Student: The target is a nuclear transport factor 2 family protein from Rhodococcus corynebacterioides, possibly one domain of it: MVPDRHGCGGGHRAAIETWMAEAVSGSPFTYTAEFTGATATDTGVEVRQHLEGDFPGGVVDLHYRFRMDGALIGRVVIEP
The starting binder is an antibody Fv, with a heavy chain (HC) and a light chain (LC), each numbered sequentially: VH: EVQLVESGGGLVQPGGSLRLSCAASGFTLSNSAIHWVRQAPGKGLEWVASILVIFGVTYYADSVKGRFTISADTSKNTAYLQMNSLRAEDTAVYYCARESDDPSDGGALYYWGQGTLVTVSS VL: DIQMTQSPSSLSASVGDRVTITCRASQSVSNWLAWYQQKPGKAPKLLIYSATSLQSGVPSRFSGSRSGTDFTLTISSLQPEDFATYYCQQDYSEPFTFGQGTKVEIK

In silico complex, binder last:
């Protein structure tokens, strides 16, 4: 889920939303994710989410640092 | 203390299979990205694969796509590299590595295991 | 794929020499380039992250710089423990390619 209203660039939204959907469907865990913010960066966007689920620890606030390569995602860096 | 320990290397014939393990301690694997990097004898480093463990999202070098599978078992705090259809050019020391905890590091590989040797030879 | 062209492939130098190693990316990687040191039989060790930032515990004689797609690792005064092979890696976009390496040997 990539909210455009929270600072994501419109051209990057589709790629990020696709990535997020694939991450949810492919995850070995069942979790809920609450969007808590987004910030534009020099080479992409930082998305923040609060996750709760059956992964170890059960709760985490994650930063997703997307590095865009044109319209495609080149890399995602995940940090709690 | 973060530690990564690889195991499972050995001698295997071309066309064979081998599974490498990367046992993690000092951190929770599910919160991390784990990479495999290999180095053929006397040659440079080659990135092989990575996994975002909590999401099960995987990336592969073209040279191994379709033959190698990276995975993780969070109950054992261990990542794996399943290597199928092995070729002589897959002969290398295989390292597992983890990205830094510091967001300013941009995902550079700060933590490395000691490596495990895979030899593919008839 | 982003190619990382590293030069020279090897060099010989004396203790106290200033050593410069370069790495060129085939396209922009912003600042997301790392430098690693590797000694024989050992895993690589991170020296520089984000092109210019010195990793904690790494001696201040090591520095990194960027000009566009050209990146430089400099050792201001080579020490005996610096004889090793050095690699750059872009970590901007998958596949996260390494340069070919630069072997620094004692003269």
């Amino acid at each position: 889920m990539v909210p455009d209203r929270h600072g994501c660039g419109g051209g990057h939204r589709a790629a990020i939303e696709t990535w997020m959907a694939e991450a949810v469907s492919g995850s070995p865990f069942t979790y809920t994710a609450e969007f808590t913010g987004a910030t534009a960066t020099d080479t992409g966007v930082e998305v923040r989410q609060h996750l709760e689920g059956d992964f170890p620890g059960g709760v985490v606030d994650l930063h997703y640092r997307f590095r865009m390569d044109g319209a495609l995602i080149g890399r995602v860096v995940i940090e709690p | 203390e973060v530690q990564l320990v690889e195991s499972g290397g050995g001698l295997v014939q071309p066309g064979g299979s081998l599974r490498l393990s990367c046992a993690a301690s000092g951190f929770t694997l599910s919160n991390s990205a784990i990479h495999w990097v290999r180095q053929a004898p006397g040659k440079g480093l080659e990135w092989v694969a990575s996994i975002l463990v909590i999401f099960g999202v995987t990336y592969y070098a073209d040279s191994v796509k379709g033959r190698f599978t990276i995975s993780a078992d969070t109950s054992k705090n261990t990542a794996y590299l399943q290597m199928n259809s092995l070729r002589a050019e897959d002969t290398a020391v295989y390292y597992c590595a983890r990205e830094s905890d510091d967001p300013s590091d941009g995902g550079a590989l700060y933590y490395w295991g000691q490596g495990t040797l895979v030899t593919v030879s008839s | 794929d982003i190619q990382m062209t590293q030069s020279p492939s090897s060099l010989s130098a004396s203790v106290g020499d200033r050593v410069t190693i370069t790495c060129r990316a085939s396209q922009s990687v912003s600042n997301w380039l790392a430098w690693y040191q590797q000694k024989p039989g050992k895993a690589p060790k991170l020296l520089i992250y984000s092109a210019t930032s010195l990793q904690s515990g790494v001696p201040s004689r090591f520095s990194g710089s960027r000009s566009g797609t050209d990146f430089t690792l400099t050792i201001s005064s080579l020490q005996p423990e610096d004889f090793a092979t050095y690699y750059c890696q872009q970590d901007y976009s998958e596949p996260f390619t390494f340069g070919q390496g630069t072997k620094v040997e004692i003269k």
What surface of the target does this binder cover?

Tutor: It covers one face of a strand-rich fold. At one end is a greasy patch of W19, A23, Y31, L51, L62, Y64 and I78, bordered by a loop with S27 and F29 and another with F55 and P56. HC F55, in CDR-H2, fills that patch. At the other end the target turns polar and charged, with R67, D69, G74, R75 and E79. HC E99 and LC D91 form salt bridges there, and several backbone hydrogen bonds help hold the CDR3 loops. Bear in mind that all of this, structures and binding outcomes alike, is computed; nothing here has been measured.

Student: Start with a triple mutant: HC I54->V in CDR-H2, with HC D102->H and HC G106->M in CDR-H3. How do these changes affect affinity for the target?

Tutor: They probably lower it, so the baseline remains the starting design. There, HC I54 packs against target F55 and its backbone bonds to S27, HC D102 sits at the fringe near E79, and HC G106 makes a backbone hydrogen bond to R67. The model gives no trustworthy placement for the mutant, so the new contacts can't be read. Three changes arrive together, and none can be singled out for blame.

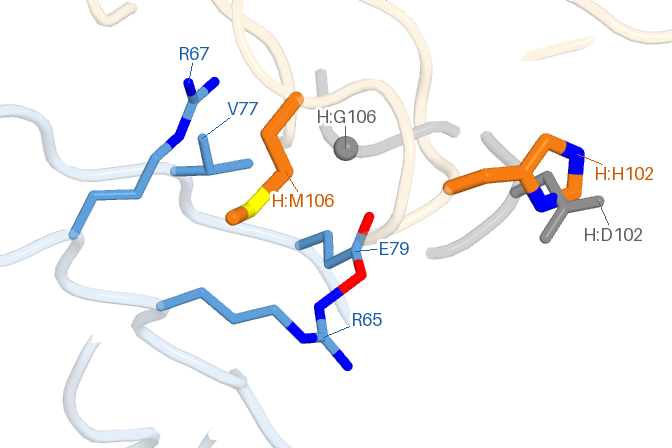
HC G106->M and HC D102->H near target R65, R67, V77 and E79, with old side chains gray, new ones orange and target residues blue. In every panel, a dashed line is a polar contact in that particular model; the discussion ignores those that don't recur across predictions.

Student: Is complex formation with the target favoured or disfavoured by HC L52->V, also in CDR-H2?

Tutor: Disfavoured, by prediction, and the baseline stays put. HC L52 packs against W19 and I78 at the greasy patch. Valine is just as water-shy but shorter, so it may fill that space less well. That is only an inference, since the mutant's own pose is too uncertain to inspect.

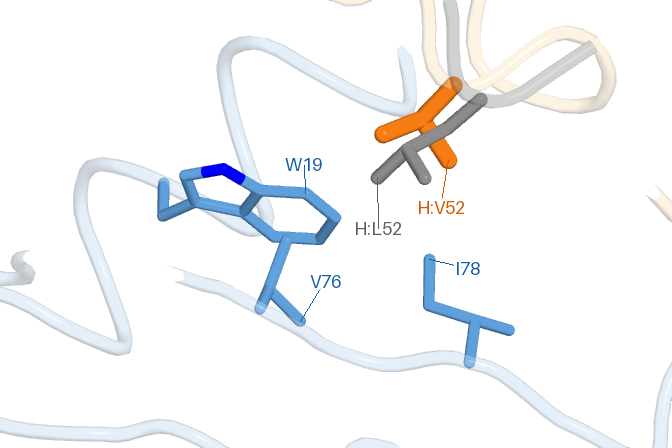
HC L52->V beside target W19, V76 and I78.

Student: Could HC D101->V, in CDR-H3, boost the binder's hold on the target?

Tutor: No, binding likely stays level, and the change is not carried forward. HC D101 makes only slight contact with the target's E79, and V101 does the same. Swapping an acid for a greasy side chain next to an acidic residue might sound useful, but the contact is probably too slight for it to matter.

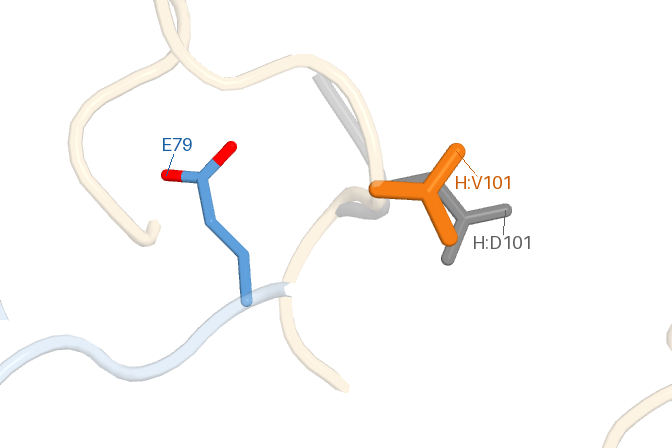
HC D101->V beside target E79.

Student: We are deciding which designs to keep. Should the HC G106->I mutant, a single change in CDR-H3, bind the target worse than the baseline?

Tutor: Yes, it is predicted to bind worse, so G106 stays. This glycine has no side chain, and its backbone hydrogen-bonds to the target's R67. Isoleucine adds bulk at that point, which may disturb the close approach. The mutant's pose is unreliable, so whether the bond survives can't be checked.

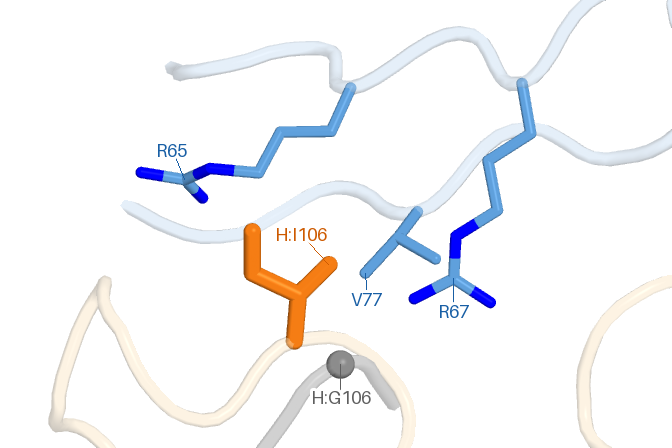
HC G106->I near target R65, R67 and V77.

Student: Would the LC E94->I mutant, changed in CDR-L3, outcompete the baseline for the target?

Tutor: Yes, plausibly by a wide margin: it is predicted to be far better, and it becomes the new baseline. Yet the listed contact is identical before and after, a backbone-to-backbone hydrogen bond with G74 on the target. The contacts therefore don't explain the gain. One possible reason is that isoleucine gives up less than a charged glutamate when it is shielded from water.

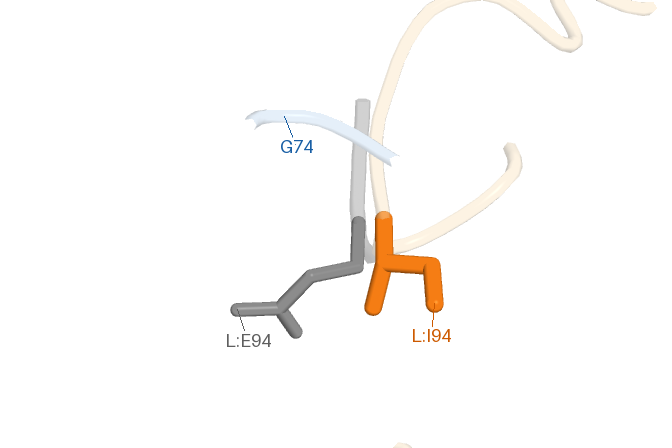
LC E94->I beside target G74.

Student: With LC I94 now in the baseline, would the binder bind better or worse after HC S30->F, in CDR-H1?

Tutor: Worse, according to the prediction, so S30 is kept. This one is instructive, because the contacts look richer. The serine touches only P56, while the phenylalanine packs against the target's F29, F55 and P56. The framework residue HC T74 does lose its own contact with P56, but that hardly settles the matter. More contact doesn't guarantee a better prediction, and the cause stays open.

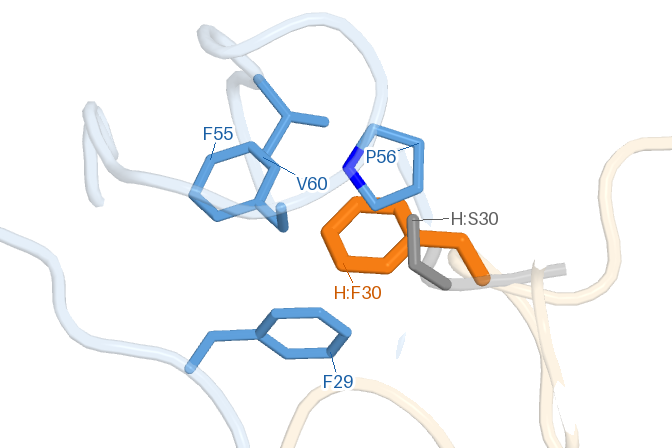
HC S30->F among target F29, F55, P56 and V60.

Student: How does LC Q27->Y, in CDR-L1, change affinity for the target?

Tutor: It probably leaves it unchanged, and the baseline keeps Q27. The glutamine only grazes the target's D69. The tyrosine packs against D69 and hydrogen-bonds to it, yet the prediction doesn't move. Perhaps a polar contact at the rim, where water can compete for it, is worth little.

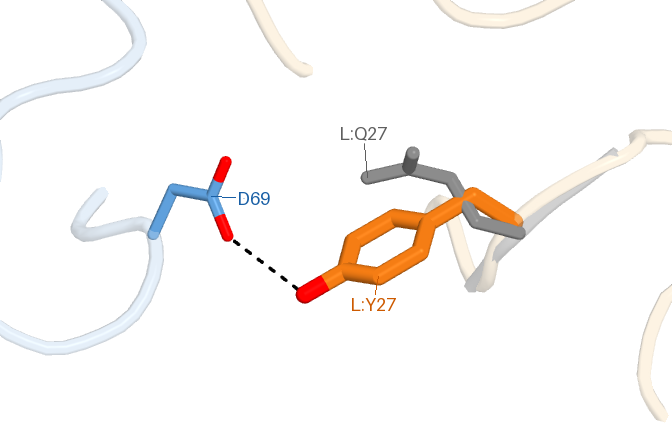
LC Q27->Y beside target D69.

Student: Next comes another triple: HC P103->V in CDR-H3, with LC Y92->K and LC S93->F in CDR-L3. Is complex formation favoured or disfavoured?

Tutor: Favoured, by prediction, and all three changes join the baseline. HC V103 still packs against the target's E79 and adds R65. LC K92 gives up the tyrosine's packing on T43 and R67 and its hydrogen bond to the backbone of M68. LC S93 had packed only on G74, whereas F93 covers R67, M68, D69 and G74. LC D91 also loses its salt bridge with R67. The broad new aromatic contact may outweigh those losses, but the changes came together, so none earns the credit alone.

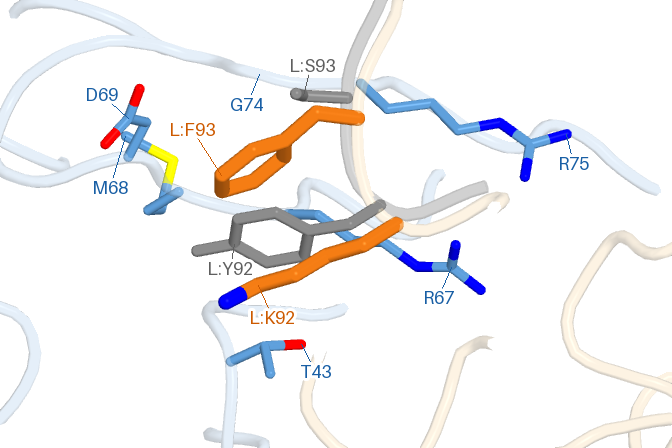
LC S93->F and LC Y92->K near target T43, R67, M68, D69, G74 and R75.

Student: Could HC S30->H, back in CDR-H1, boost binding to the target?

Tutor: No, it is predicted to weaken binding, and by a lot; S30 stays in the baseline. Again the contacts point the other way. The histidine keeps P56, adds packing on target F55 and makes a hydrogen bond to the backbone of P56. Nothing in that list explains so large a drop. Phenylalanine and histidine are both much bigger than serine, so this spot may simply not suit a large side chain.

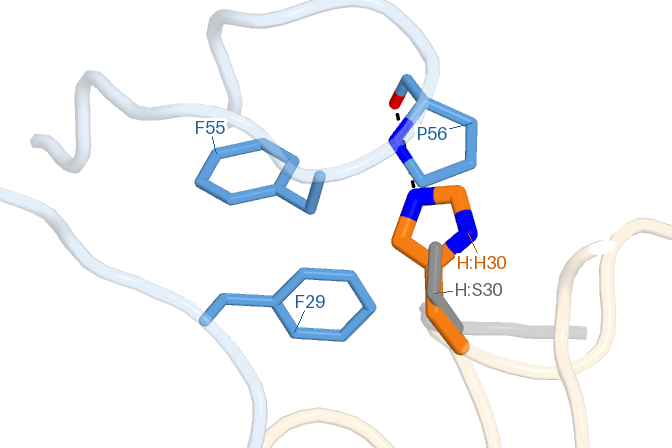
HC S30->H near target F29, F55 and P56.

Student: Should the HC N31->L mutant, one position along in CDR-H1, bind the target worse than the baseline?

Tutor: No, it is predicted to bind better, and L31 is carried forward. The asparagine packs against P80 of the target; the leucine keeps P80 and adds V60. A greasy side chain probably suits these two greasy neighbours better than a polar one does. Elsewhere HC V103 trades its contact with R65 for one with V77.

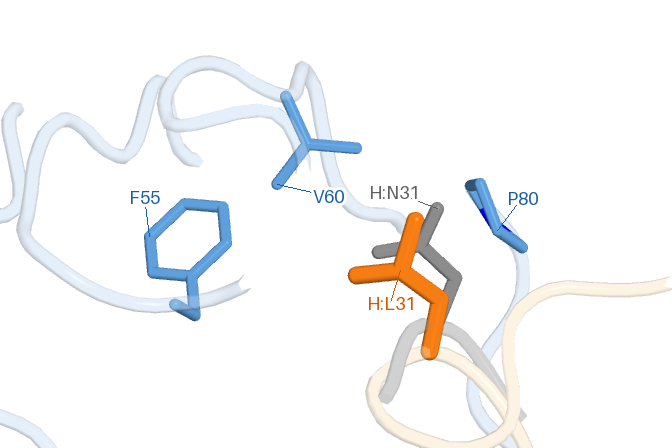
HC N31->L near target F55, V60 and P80.

Student: Would the HC I54->F mutant, in CDR-H2, outcompete this baseline?

Tutor: Yes, plausibly it would, and F54 enters the baseline. HC I54 packs only on target F55. HC F54 packs on F29, Y31, L51 and F55, while the backbone hydrogen bond to S27 is unchanged. Three of those four neighbours are aromatic, so a larger aromatic side chain seems a good match. A few contacts fade elsewhere, including HC L52 with I78, but the predicted balance is favourable.

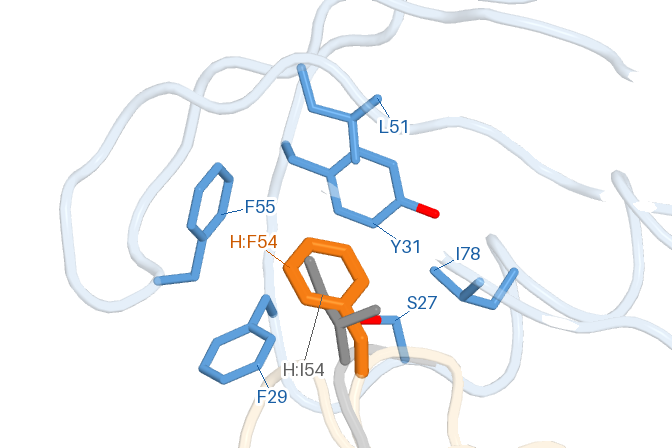
HC I54->F among target S27, F29, Y31, L51, F55 and I78.

Student: Would the binder bind better or worse after HC F55->D, right next door?

Tutor: Worse, apparently, going by the prediction, and the baseline keeps F55. The phenylalanine packs against W19, A23, L62, Y64 and I78 of the target. The aspartate keeps only W19 and A23, along with the backbone hydrogen bond to S27. A charged side chain likely pays a price for sitting in such a greasy patch, and it fills less of it.

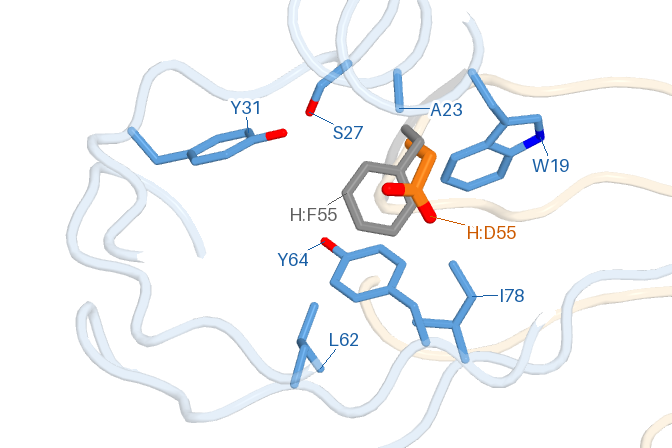
HC F55->D among target W19, A23, S27, Y31, L62, Y64 and I78.

Student: How does HC E99->R, in CDR-H3, change affinity for the target?

Tutor: It probably lowers it, so E99 stays. The glutamate forms a salt bridge with the target's R75. The arginine forms one with E79 instead, so a charge pair exists either way. However, the new positive charge gives up its partner R75, HC V103 loses its packing on V77 and E79, and a backbone hydrogen bond to R67 shifts from HC G106 to HC D105. Losing the match to R75 is a reasonable suspect.

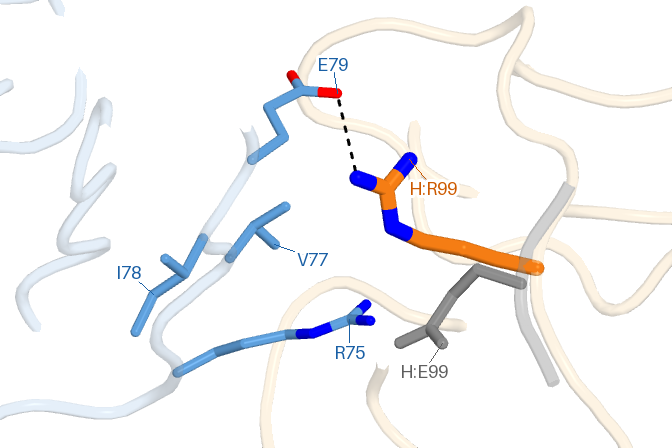
HC E99->R near target R75, V77, I78 and E79.

Student: Is complex formation favoured or disfavoured by HC Y59->F in CDR-H2 together with HC V103->A and HC G107->S in CDR-H3?

Tutor: Strongly disfavoured, by prediction, and the baseline is untouched. HC Y59 hydrogen-bonds to the target's W19; phenylalanine lacks the hydroxyl and makes no steady contact. HC V103 packs on V77 and E79, while the smaller alanine only brushes E79. HC G107 loses its backbone hydrogen bond to R75. HC D105 gains a salt bridge with R67, evidently not enough to compensate. The losses may add up, but their shares can't be separated.

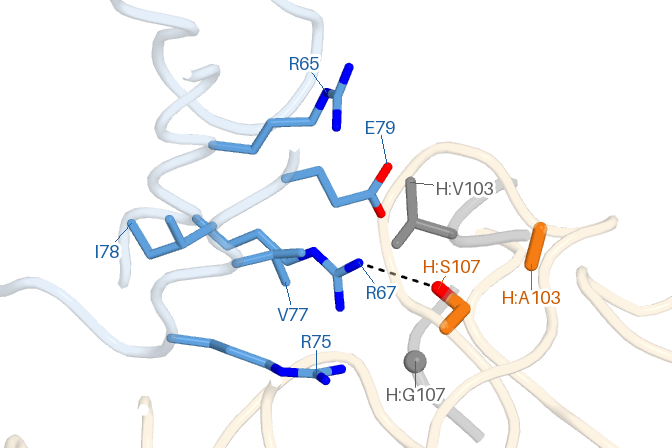
HC V103->A and HC G107->S near target R65, R67, R75, V77, I78 and E79.

Student: Could HC L31->W in CDR-H1, HC F54->D in CDR-H2 and LC W32->D in CDR-L1 together boost binding?

Tutor: No, they are predicted to weaken it, and by a large amount, so the baseline stands. In it, HC L31 packs on P80, HC F54 on F29, Y31, L51 and target F55, and LC W32 on R67. The mutant has no dependable pose to compare. Putting a charge in place of HC F54 among greasy neighbours is a plausible problem, but the three effects can't be untangled.

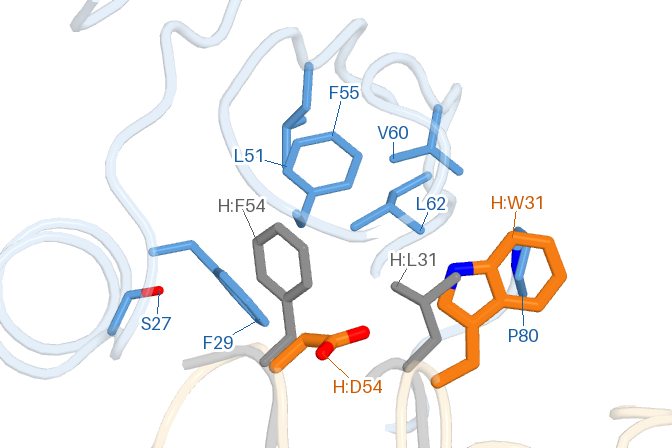
HC F54->D and HC L31->W, laid onto the earlier design's pose, near target S27, F29, L51, F55, V60, L62 and P80.

Student: So which design ends up as the best?

Tutor: The last baseline, predicted to be far better than the start. It carries HC N31->L, I54->F and P103->V, and LC Y92->K, S93->F and E94->I: VH: EVQLVESGGGLVQPGGSLRLSCAASGFTLSLSAIHWVRQAPGKGLEWVASILVFFGVTYYADSVKGRFTISADTSKNTAYLQMNSLRAEDTAVYYCARESDDVSDGGALYYWGQGTLVTVSS VL: DIQMTQSPSSLSASVGDRVTITCRASQSVSNWLAWYQQKPGKAPKLLIYSATSLQSGVPSRFSGSRSGTDFTLTISSLQPEDFATYYCQQDKFIPFTFGQGTKVEIK

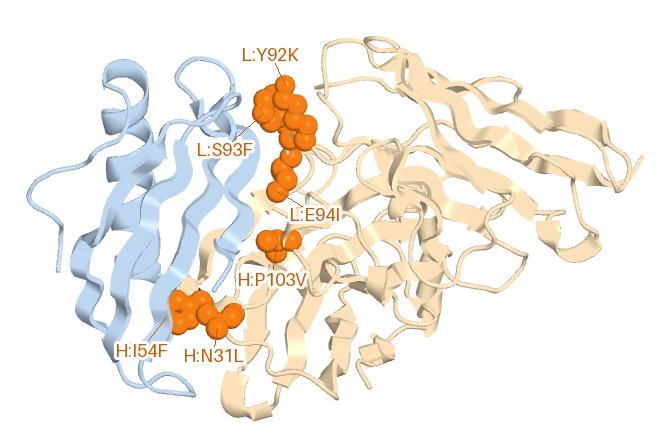
The whole final complex, with the target pale blue, the binder pale orange and the side chains that differ from the start as orange spheres.

Student: What does this target want from a binder, then?

Tutor: The predictions favour a greasy CDR-H2 set into the patch around W19, L62 and I78. HC F55 should stay aromatic rather than acidic, L52 is preferred to the shorter valine, and position 54 does better with phenylalanine than isoleucine. Beside them, leucine at HC 31 suits V60 and P80, while S30 is best left small, as both larger replacements lose.

At the charged end, keep an acid at HC 99 facing R75, and keep glycine at HC 106, where isoleucine alone does harm. On the light chain, isoleucine at 94 is strongly favoured over glutamate, though the contacts don't say why. Phenylalanine at LC 93 looks promising but shares its credit with K92 and HC V103. Keeping HC Y59, HC G107 and LC W32 is sensible but less certain, since each was changed only in company. HC D101 and LC Q27 seem to matter little.

Above all, avoid charge in the greasy patch and bulk at HC G106, and don't assume that extra contacts will bring a better prediction.